# A nanobody against a PH domain-containing protein

Our target is a PH domain-containing protein from Chitinophaga.

Target sequence: MEVSSQTSDLEQINDWKAAIDAARDALRSMRSQLEQAAFTKKDDEFRAQIEHFQNQFIRQMEVADEMHHDLRQSAKKISNNGQLTVLHDDRPVEDLDTLNDRMLTFRKLYNELQKEFDAFIAF

Starting nanobody, numbered sequentially along the chain: QLQLVETGGGLVKPGGSLRLSCVVSGFRFLLASFAWVRQAPGKELEWVSSINVFVNFTYYEDSVKGRFTISTDNAKNTLYLQMSSLKPEDTAVYYCARIRRVNGEPHFDHWGQGTQVTVSS

Here is the predicted structure of the unmutated complex.
Amino acid sequence: MEVSSQTSDLEQINDWKAAIDAARDALRSMRSQLEQAAFTKKDDEFRAQIEHFQNQFIRQMEVADEMHHDLRQSAKKISNNGQLTVLHDDRPVEDLDTLNDRMLTFRKLYNELQKEFDAFIAF
Amino acid sequence: QLQLVETGGGLVKPGGSLRLSCVVSGFRFLLASFAWVRQAPGKELEWVSSINVFVNFTYYEDSVKGRFTISTDNAKNTLYLQMSSLKPEDTAVYYCARIRRVNGEPHFDHWGQGTQVTVSS
Repeated sequence: MEVSSQTSDLEQINDWKAAIDAARDALRSMRSQLEQAAFTKKDDEFRAQIEHFQNQFIRQMEVADEMHHDLRQSAKKISNNGQLTVLHDDRPVEDLDTLNDRMLTFRKLYNELQKEFDAFIAF
Repeated sequence: QLQLVETGGGLVKPGGSLRLSCVVSGFRFLLASFAWVRQAPGKELEWVSSINVFVNFTYYEDSVKGRFTISTDNAKNTLYLQMSSLKPEDTAVYYCARIRRVNGEPHFDHWGQGTQVTVSS
């Protein structure tokens, strides 16, 4: 069977979905570590930091879930030979260059959060 | 066009150190995963270490844990393997390879030419 640029684009989207899934797993693991740490100290500053990271993990997970959804919608558009996909949430299907920029932004923010959390949990 | 080029191999005495480099071009380095894989003479390929660059997670085969460190210089699209406490058993051709998931299954889909590491007294 002949391979088209459409197949290469689907492979790229699958690689990006795998990357987002790895980040989702990492966020779940860090959230579990945070929950365990919450029982170790009672001072107000420590509890404020626990709440800070809880909120950050929730927000980053929401972005990851939205990214995963948008990658899936892009894959559907490519599989339908570029036909406009009806969206459940009214968001347009983004092109690959836009998705790539969003992936890099996600990575930057995720890595910053991971670094901050690793420093926090080490104390 | 994805290219991976290994350098840094050589002859070293037991207990010595080497750092291997793998320059990656034609690919989105920050969104990818890579591995070091080695092949001793007459032996099968053996996975050594991997890195998921996106989440900055590293993985090691048991026999190299504590002696080898995988890392990246993201500005240079370069993957490293810092090898310490080298043993004669580490003698092999070392390859870098890209990891790709196809339907959730990992595959090594692109390879460098390899660099020879020889550990001998």

Every structure and binding effect we discuss is a model's prediction, and none is an experimental measurement.

## CDR2 and the target's alanines

We begin in the nanobody's CDR2 loop with V55->I, which leaves the predicted stability of the complex about the same. Valine rests against the target's A22, A23 and Y110, and isoleucine, one carbon larger, meets the same three residues. This nonpolar patch seems to accept either, and we keep the starting design.

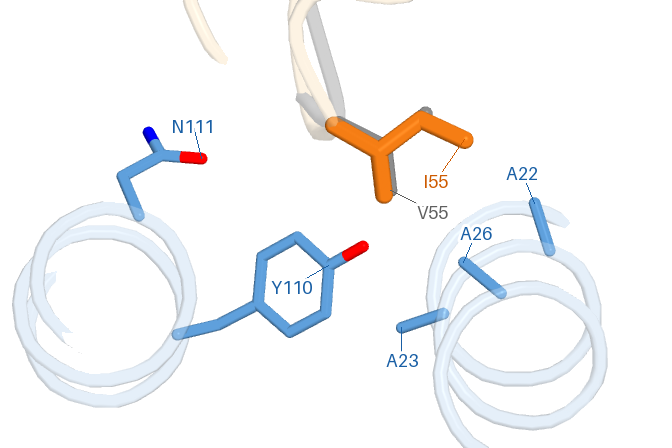
V55->I, with the old side chain in gray, the new one in orange, and target residues including A22, A23 and Y110 in blue. These views use one predicted model apiece and draw its polar contacts as dashes; the discussion ignores those that don't recur across predictions.

Two positions along, F57->I is predicted to stabilize the complex. The phenylalanine ring lies against the target's A26, whereas isoleucine only grazes it, so the contacts offer no clear reason for the gain. We carry I57 forward in the best design so far.

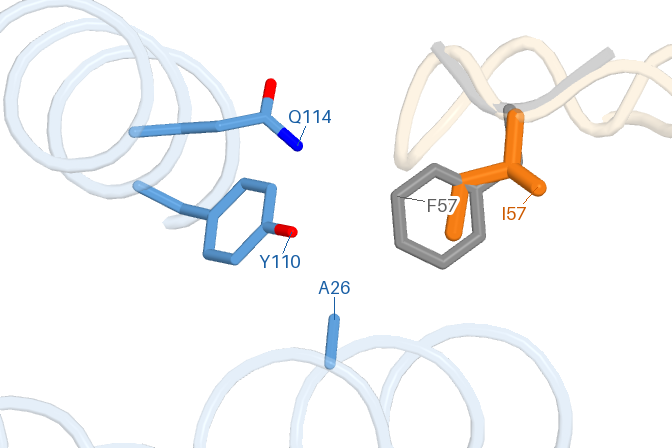
F57->I beside the target's A26, Y110 and Q114.

At the same position, I57->M makes no real difference to predicted stability. The longer, flexible methionine brushes the target's Q114 as well as A26, but both contacts are faint, which may be why the exchange matters little. Isoleucine stays.

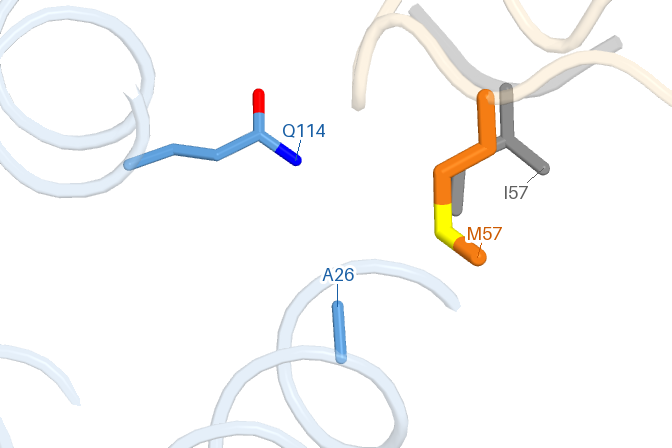
I57->M with the target's A26 and Q114.

Trial 4 is F54->V, and it is predicted to destabilize the complex. This CDR2 ring spans two helical stretches of the target, touching A19 on one and M103, F106 and R107 on the other. Valine reaches only A19 and R107, and the backbone hydrogen bond to R107 goes too. The nanobody's R101 gains a backbone hydrogen bond to the target's D15, apparently too little to make up for the ring. We keep F54.

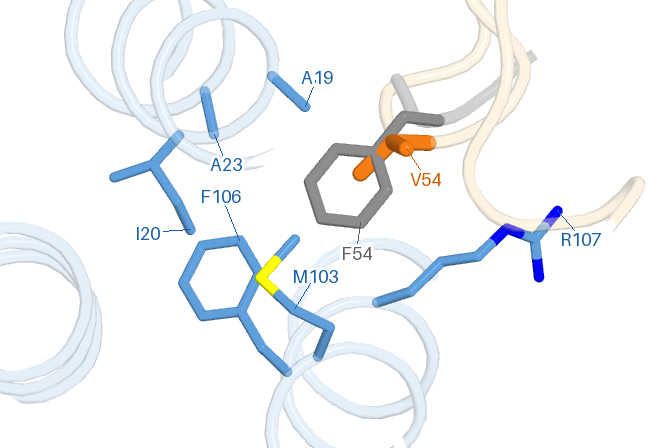
F54->V among the target's A19, M103, F106 and R107.

## CDR1 alongside CDR2

Now take two mutations together, R28->E/V55->I. The pair is predicted to stabilize the complex, and both join the best design so far. In CDR1, R28 had a hydrogen bond to the target's Q12, while E28 leans on the target's L104. In CDR2, I55 keeps valine's three partners and adds a backbone hydrogen bond to the target's Q114. You may be tempted to credit the glutamate, since V55->I alone changed little. But that was with F57 nearby, and we have not seen E28 alone, so the credit stays with the pair.

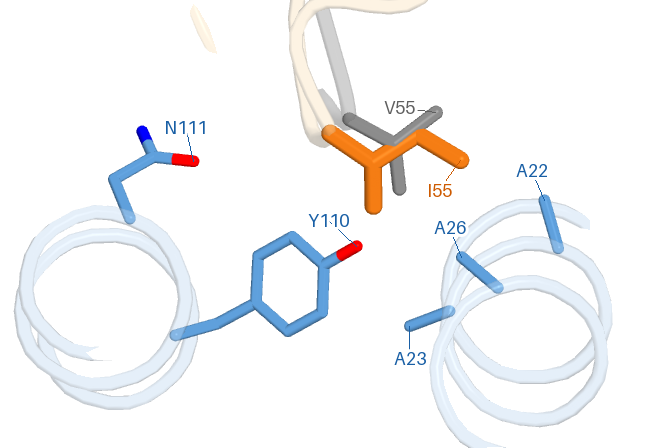
V55->I near the target's A22, A23, A26, Y110 and N111.

With L30->I/I57->G, the prediction is a destabilized complex. In CDR1, I30 does what leucine did, touching the target's L104 and R107 and hydrogen bonding to R107 through its backbone. In CDR2, glycine gives up isoleucine's light contacts with the target's A26 and Q114. The cost could come from the altered shape at 30, a looser loop at 57, or both. Neither mutation is kept.

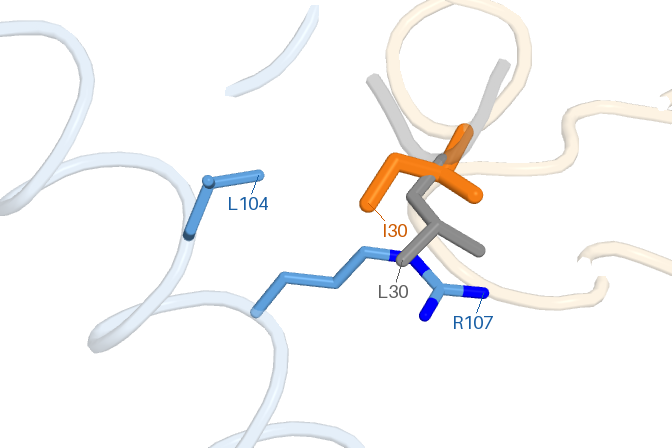
L30->I next to the target's L104 and R107.

Next in CDR1 comes L31->D, which is predicted to destabilize the complex severely. Leucine sits against a hydrophobic cluster on the target, made of W16, M103 and L104. The variant cannot be placed reliably, so we have no new contacts to read. A reasonable inference is that aspartate would have to shed water here with no positive charge to compensate. Leucine remains.

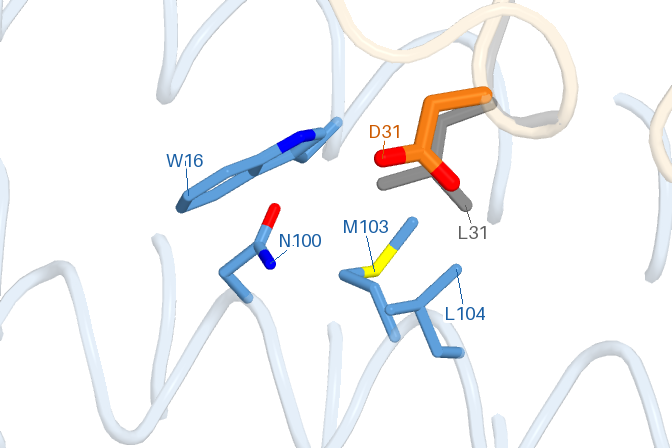
L31->D, laid onto the earlier design's pose, with the target's W16, N100, M103 and L104.

Back in CDR2, F54->Q is also expected to destabilize the complex greatly. In the best design so far, the ring contacts the target's A19, I20, M103, F106 and R107. With glutamine, no trustworthy bound arrangement emerges. A flexible polar amide is probably a poor substitute for a broad ring on this mostly nonpolar surface, and we set it aside.

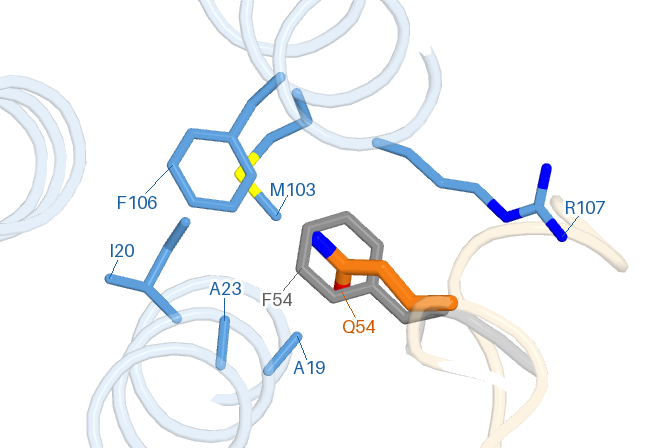
F54->Q, superimposed on the earlier design's pose, amid the target's A19, I20, M103, F106 and R107.

## CDR2 around the target's R107 and N111

Trial 9, N56->T, is predicted to stabilize the complex. Asparagine only skims the target's Q114, while threonine makes a hydrogen bond to the target's N111. Nearby, the backbone of the nanobody's F54 switches its hydrogen bond from R107 to N111. Threonine is compact and carries a hydroxyl, and it plausibly helps seat the loop against this helix. T56 becomes part of the best design so far.

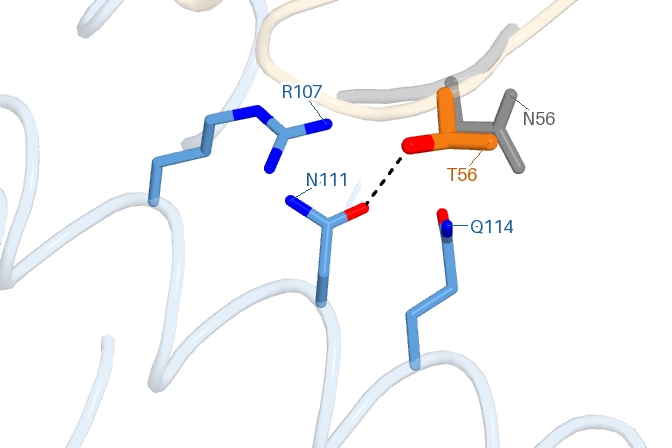
N56->T with the target's R107, N111 and Q114.

What about V53->K? It is predicted to destabilize the complex. Both residues make a backbone hydrogen bond to the target's R107, but lysine also brings a positive charge close to that arginine. Repulsion may outweigh the contact that the nanobody's F54 gains with the target's A23. We stay with valine.

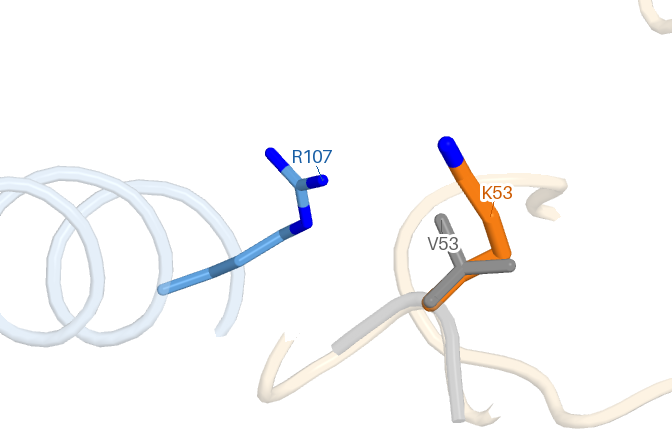
V53->K beside the target's R107.

For V53->G, the predicted destabilization is large. The backbone hydrogen bond to the target's R107 survives, so the contacts do not explain it, and this time there is no charge to blame. Lysine and glycine both lack valine's branching next to the backbone, so perhaps that branching holds CDR2 in shape. Again V53 stays.

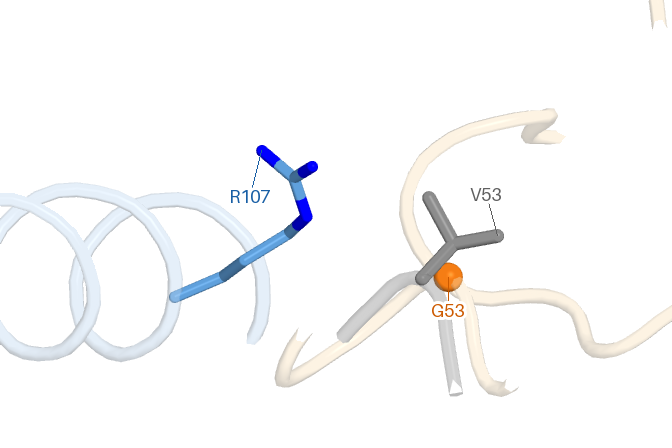
V53->G beside the target's R107.

Trial 12 revisits F54->V, now with E28, I55 and T56 in place, and it is predicted to destabilize the complex strongly. Valine keeps the backbone hydrogen bond to the target's N111 and still meets A19 and R107, but loses I20, M103 and F106. Elsewhere, the nanobody's I55 loses its hydrogen bond to the target's Q114, and its R100 loses a salt bridge to the target's E11. The ring, which we retain, may therefore help position the rest of the interface.

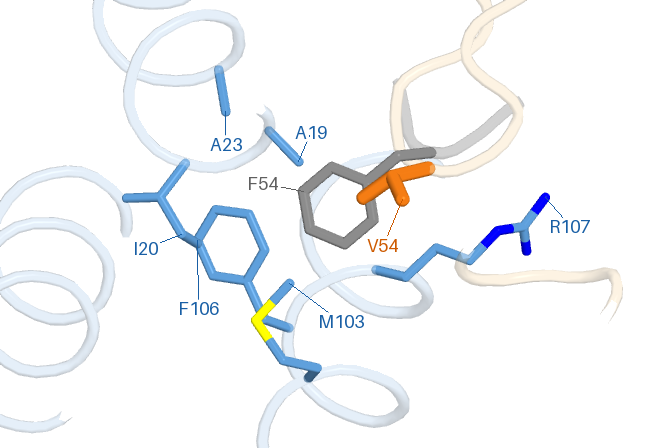
F54->V surrounded by the target's A19, I20, A23, M103, F106 and R107.

## CDR3 and the target's acidic residues

Turning to CDR3, R98->S/R100->P is predicted to destabilize the complex by a wide margin. Beforehand, R100 forms salt bridges with the target's E11 and D15, while R98 only just reaches D15. Afterward, the nanobody's placement is too uncertain to interpret. Two positive charges facing an acidic patch are gone, and proline may also bend the loop. We cannot separate those effects, and both arginines stay.

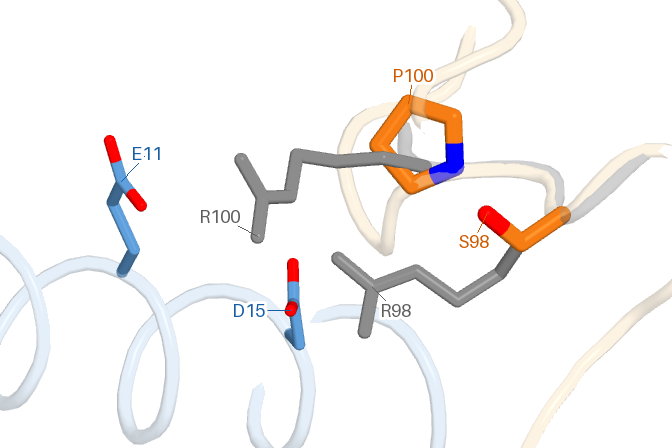
R98->S/R100->P, laid onto the earlier design's pose, with the target's E11 and D15.

The single mutation R98->K leaves predicted stability essentially unchanged. Lysine turns a marginal contact with the target's D15 into a salt bridge, and the nanobody's F54 gains a backbone hydrogen bond to the target's R107. Meanwhile, the nanobody's R100 loses both its salt bridge and its packing with D15. It looks as though one positive group simply takes over from another, and we keep R98.

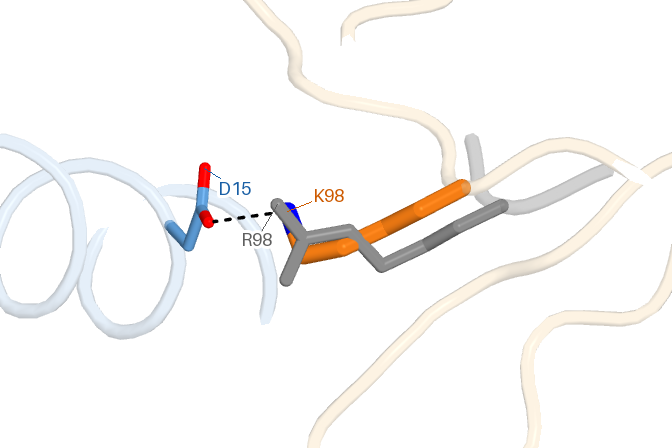
R98->K near the target's D15.

## CDR1 and CDR2 along the target's helices

Trial 15 combines L31->W/I57->F, a pair predicted to destabilize the complex. Tryptophan meets the same target residues as leucine, W16, M103 and L104, while F57 brushes the target's Q114 and no longer A26. Now look at the neighbors. The nanobody's E28 and L30 both lose the target's L104, and L30 loses its backbone hydrogen bond to R107, although F54 gains one. The bulky tryptophan may push CDR1 aside, but phenylalanine at 57 has already fared worse than isoleucine, so either could contribute. We take neither forward.

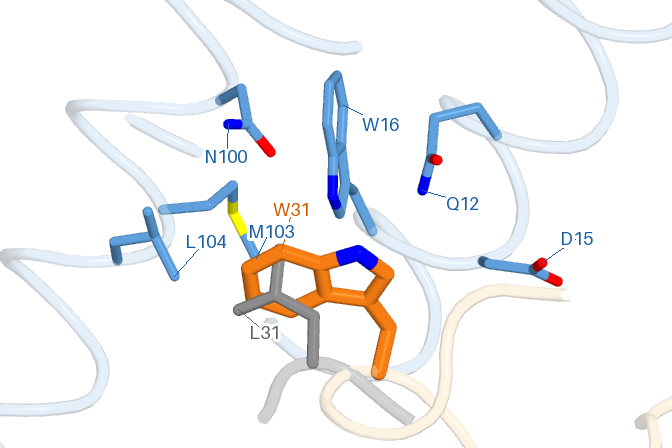
L31->W with target residues including W16, M103 and L104.

A large destabilization is predicted for T56->Q. Threonine's hydrogen bond to the target's N111 gives way to glancing contacts with R107 and N111, and the backbone of the nanobody's F54 switches from N111 back to R107. Both amides tried here fall short of threonine, which suggests that the reach and shape of the polar side chain matter. T56 holds its place.

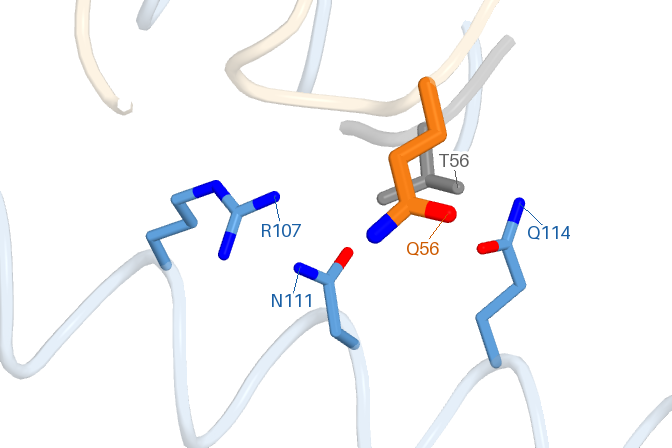
T56->Q alongside the target's R107, N111 and Q114.

In CDR1, L30->I on its own is predicted to destabilize the complex sharply. Isoleucine preserves the contacts with the target's L104 and R107, including the backbone hydrogen bond. Around it, the nanobody's E28 loses L104, and its F54 gains a backbone hydrogen bond to R107. These modest shifts hardly explain so large an effect, though moving the branch nearer the backbone may strain the loop. The same mutation may thus have contributed to the loss in trial 6. We keep leucine.

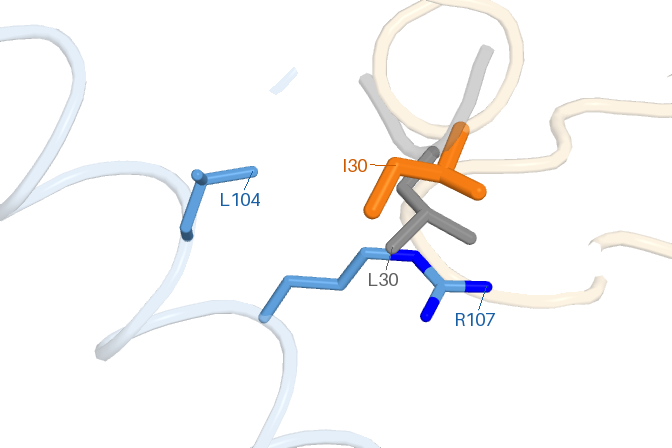
L30->I against the target's L104 and R107.

## The interface as a whole

The best design overall carries R28->E/V55->I/N56->T/F57->I. Together, these mutations are predicted to stabilize the complex greatly relative to the start, and the interface is modelled with confidence.

Final sequence: QLQLVETGGGLVKPGGSLRLSCVVSGFEFLLASFAWVRQAPGKELEWVSSINVFITITYYEDSVKGRFTISTDNAKNTLYLQMSSLKPEDTAVYYCARIRRVNGEPHFDHWGQGTQVTVSS

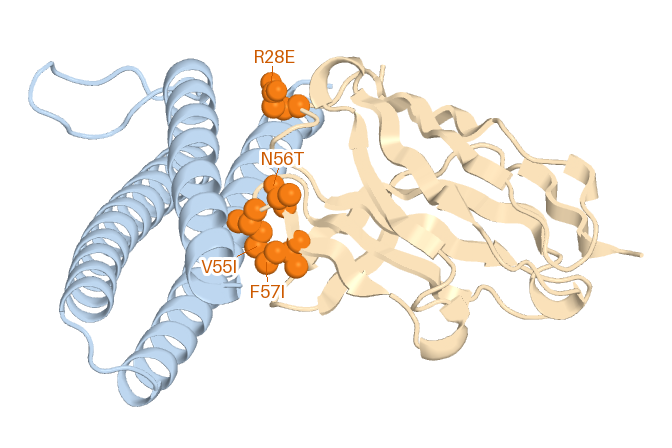
The whole final complex, with the target in pale blue, the nanobody in pale orange, and side chains that differ from the start as orange spheres.

So what does this target want from a binder? The predictions favor a hydrophobic center laid across its helices. The nanobody's F54 supplies an aromatic ring for the target's A19, I20, M103, F106 and R107. Beside it, the nanobody's L30 and L31 cover the target's W16, M103, L104 and R107, and isoleucine or valine at 55 suits the target's A22, A23 and Y110.

Around that center, the predictions favor threonine at 56 for a hydrogen bond to the target's N111, and positive charge in CDR3, here R100, facing the target's E11 and D15. They prefer valine at 53 and isoleucine or methionine at 57, though these side chains touch little of the target. Glutamate at 28 is favored in company with I55.

They argue against a small or polar residue at 54, a negative charge at 31, isoleucine at 30, lysine or glycine at 53, glutamine at 56, and exchanging R98 and R100 together for serine and proline. And as positions 30 and 53 show us, a mutation can keep all of its own contacts and still be predicted to destabilize the complex.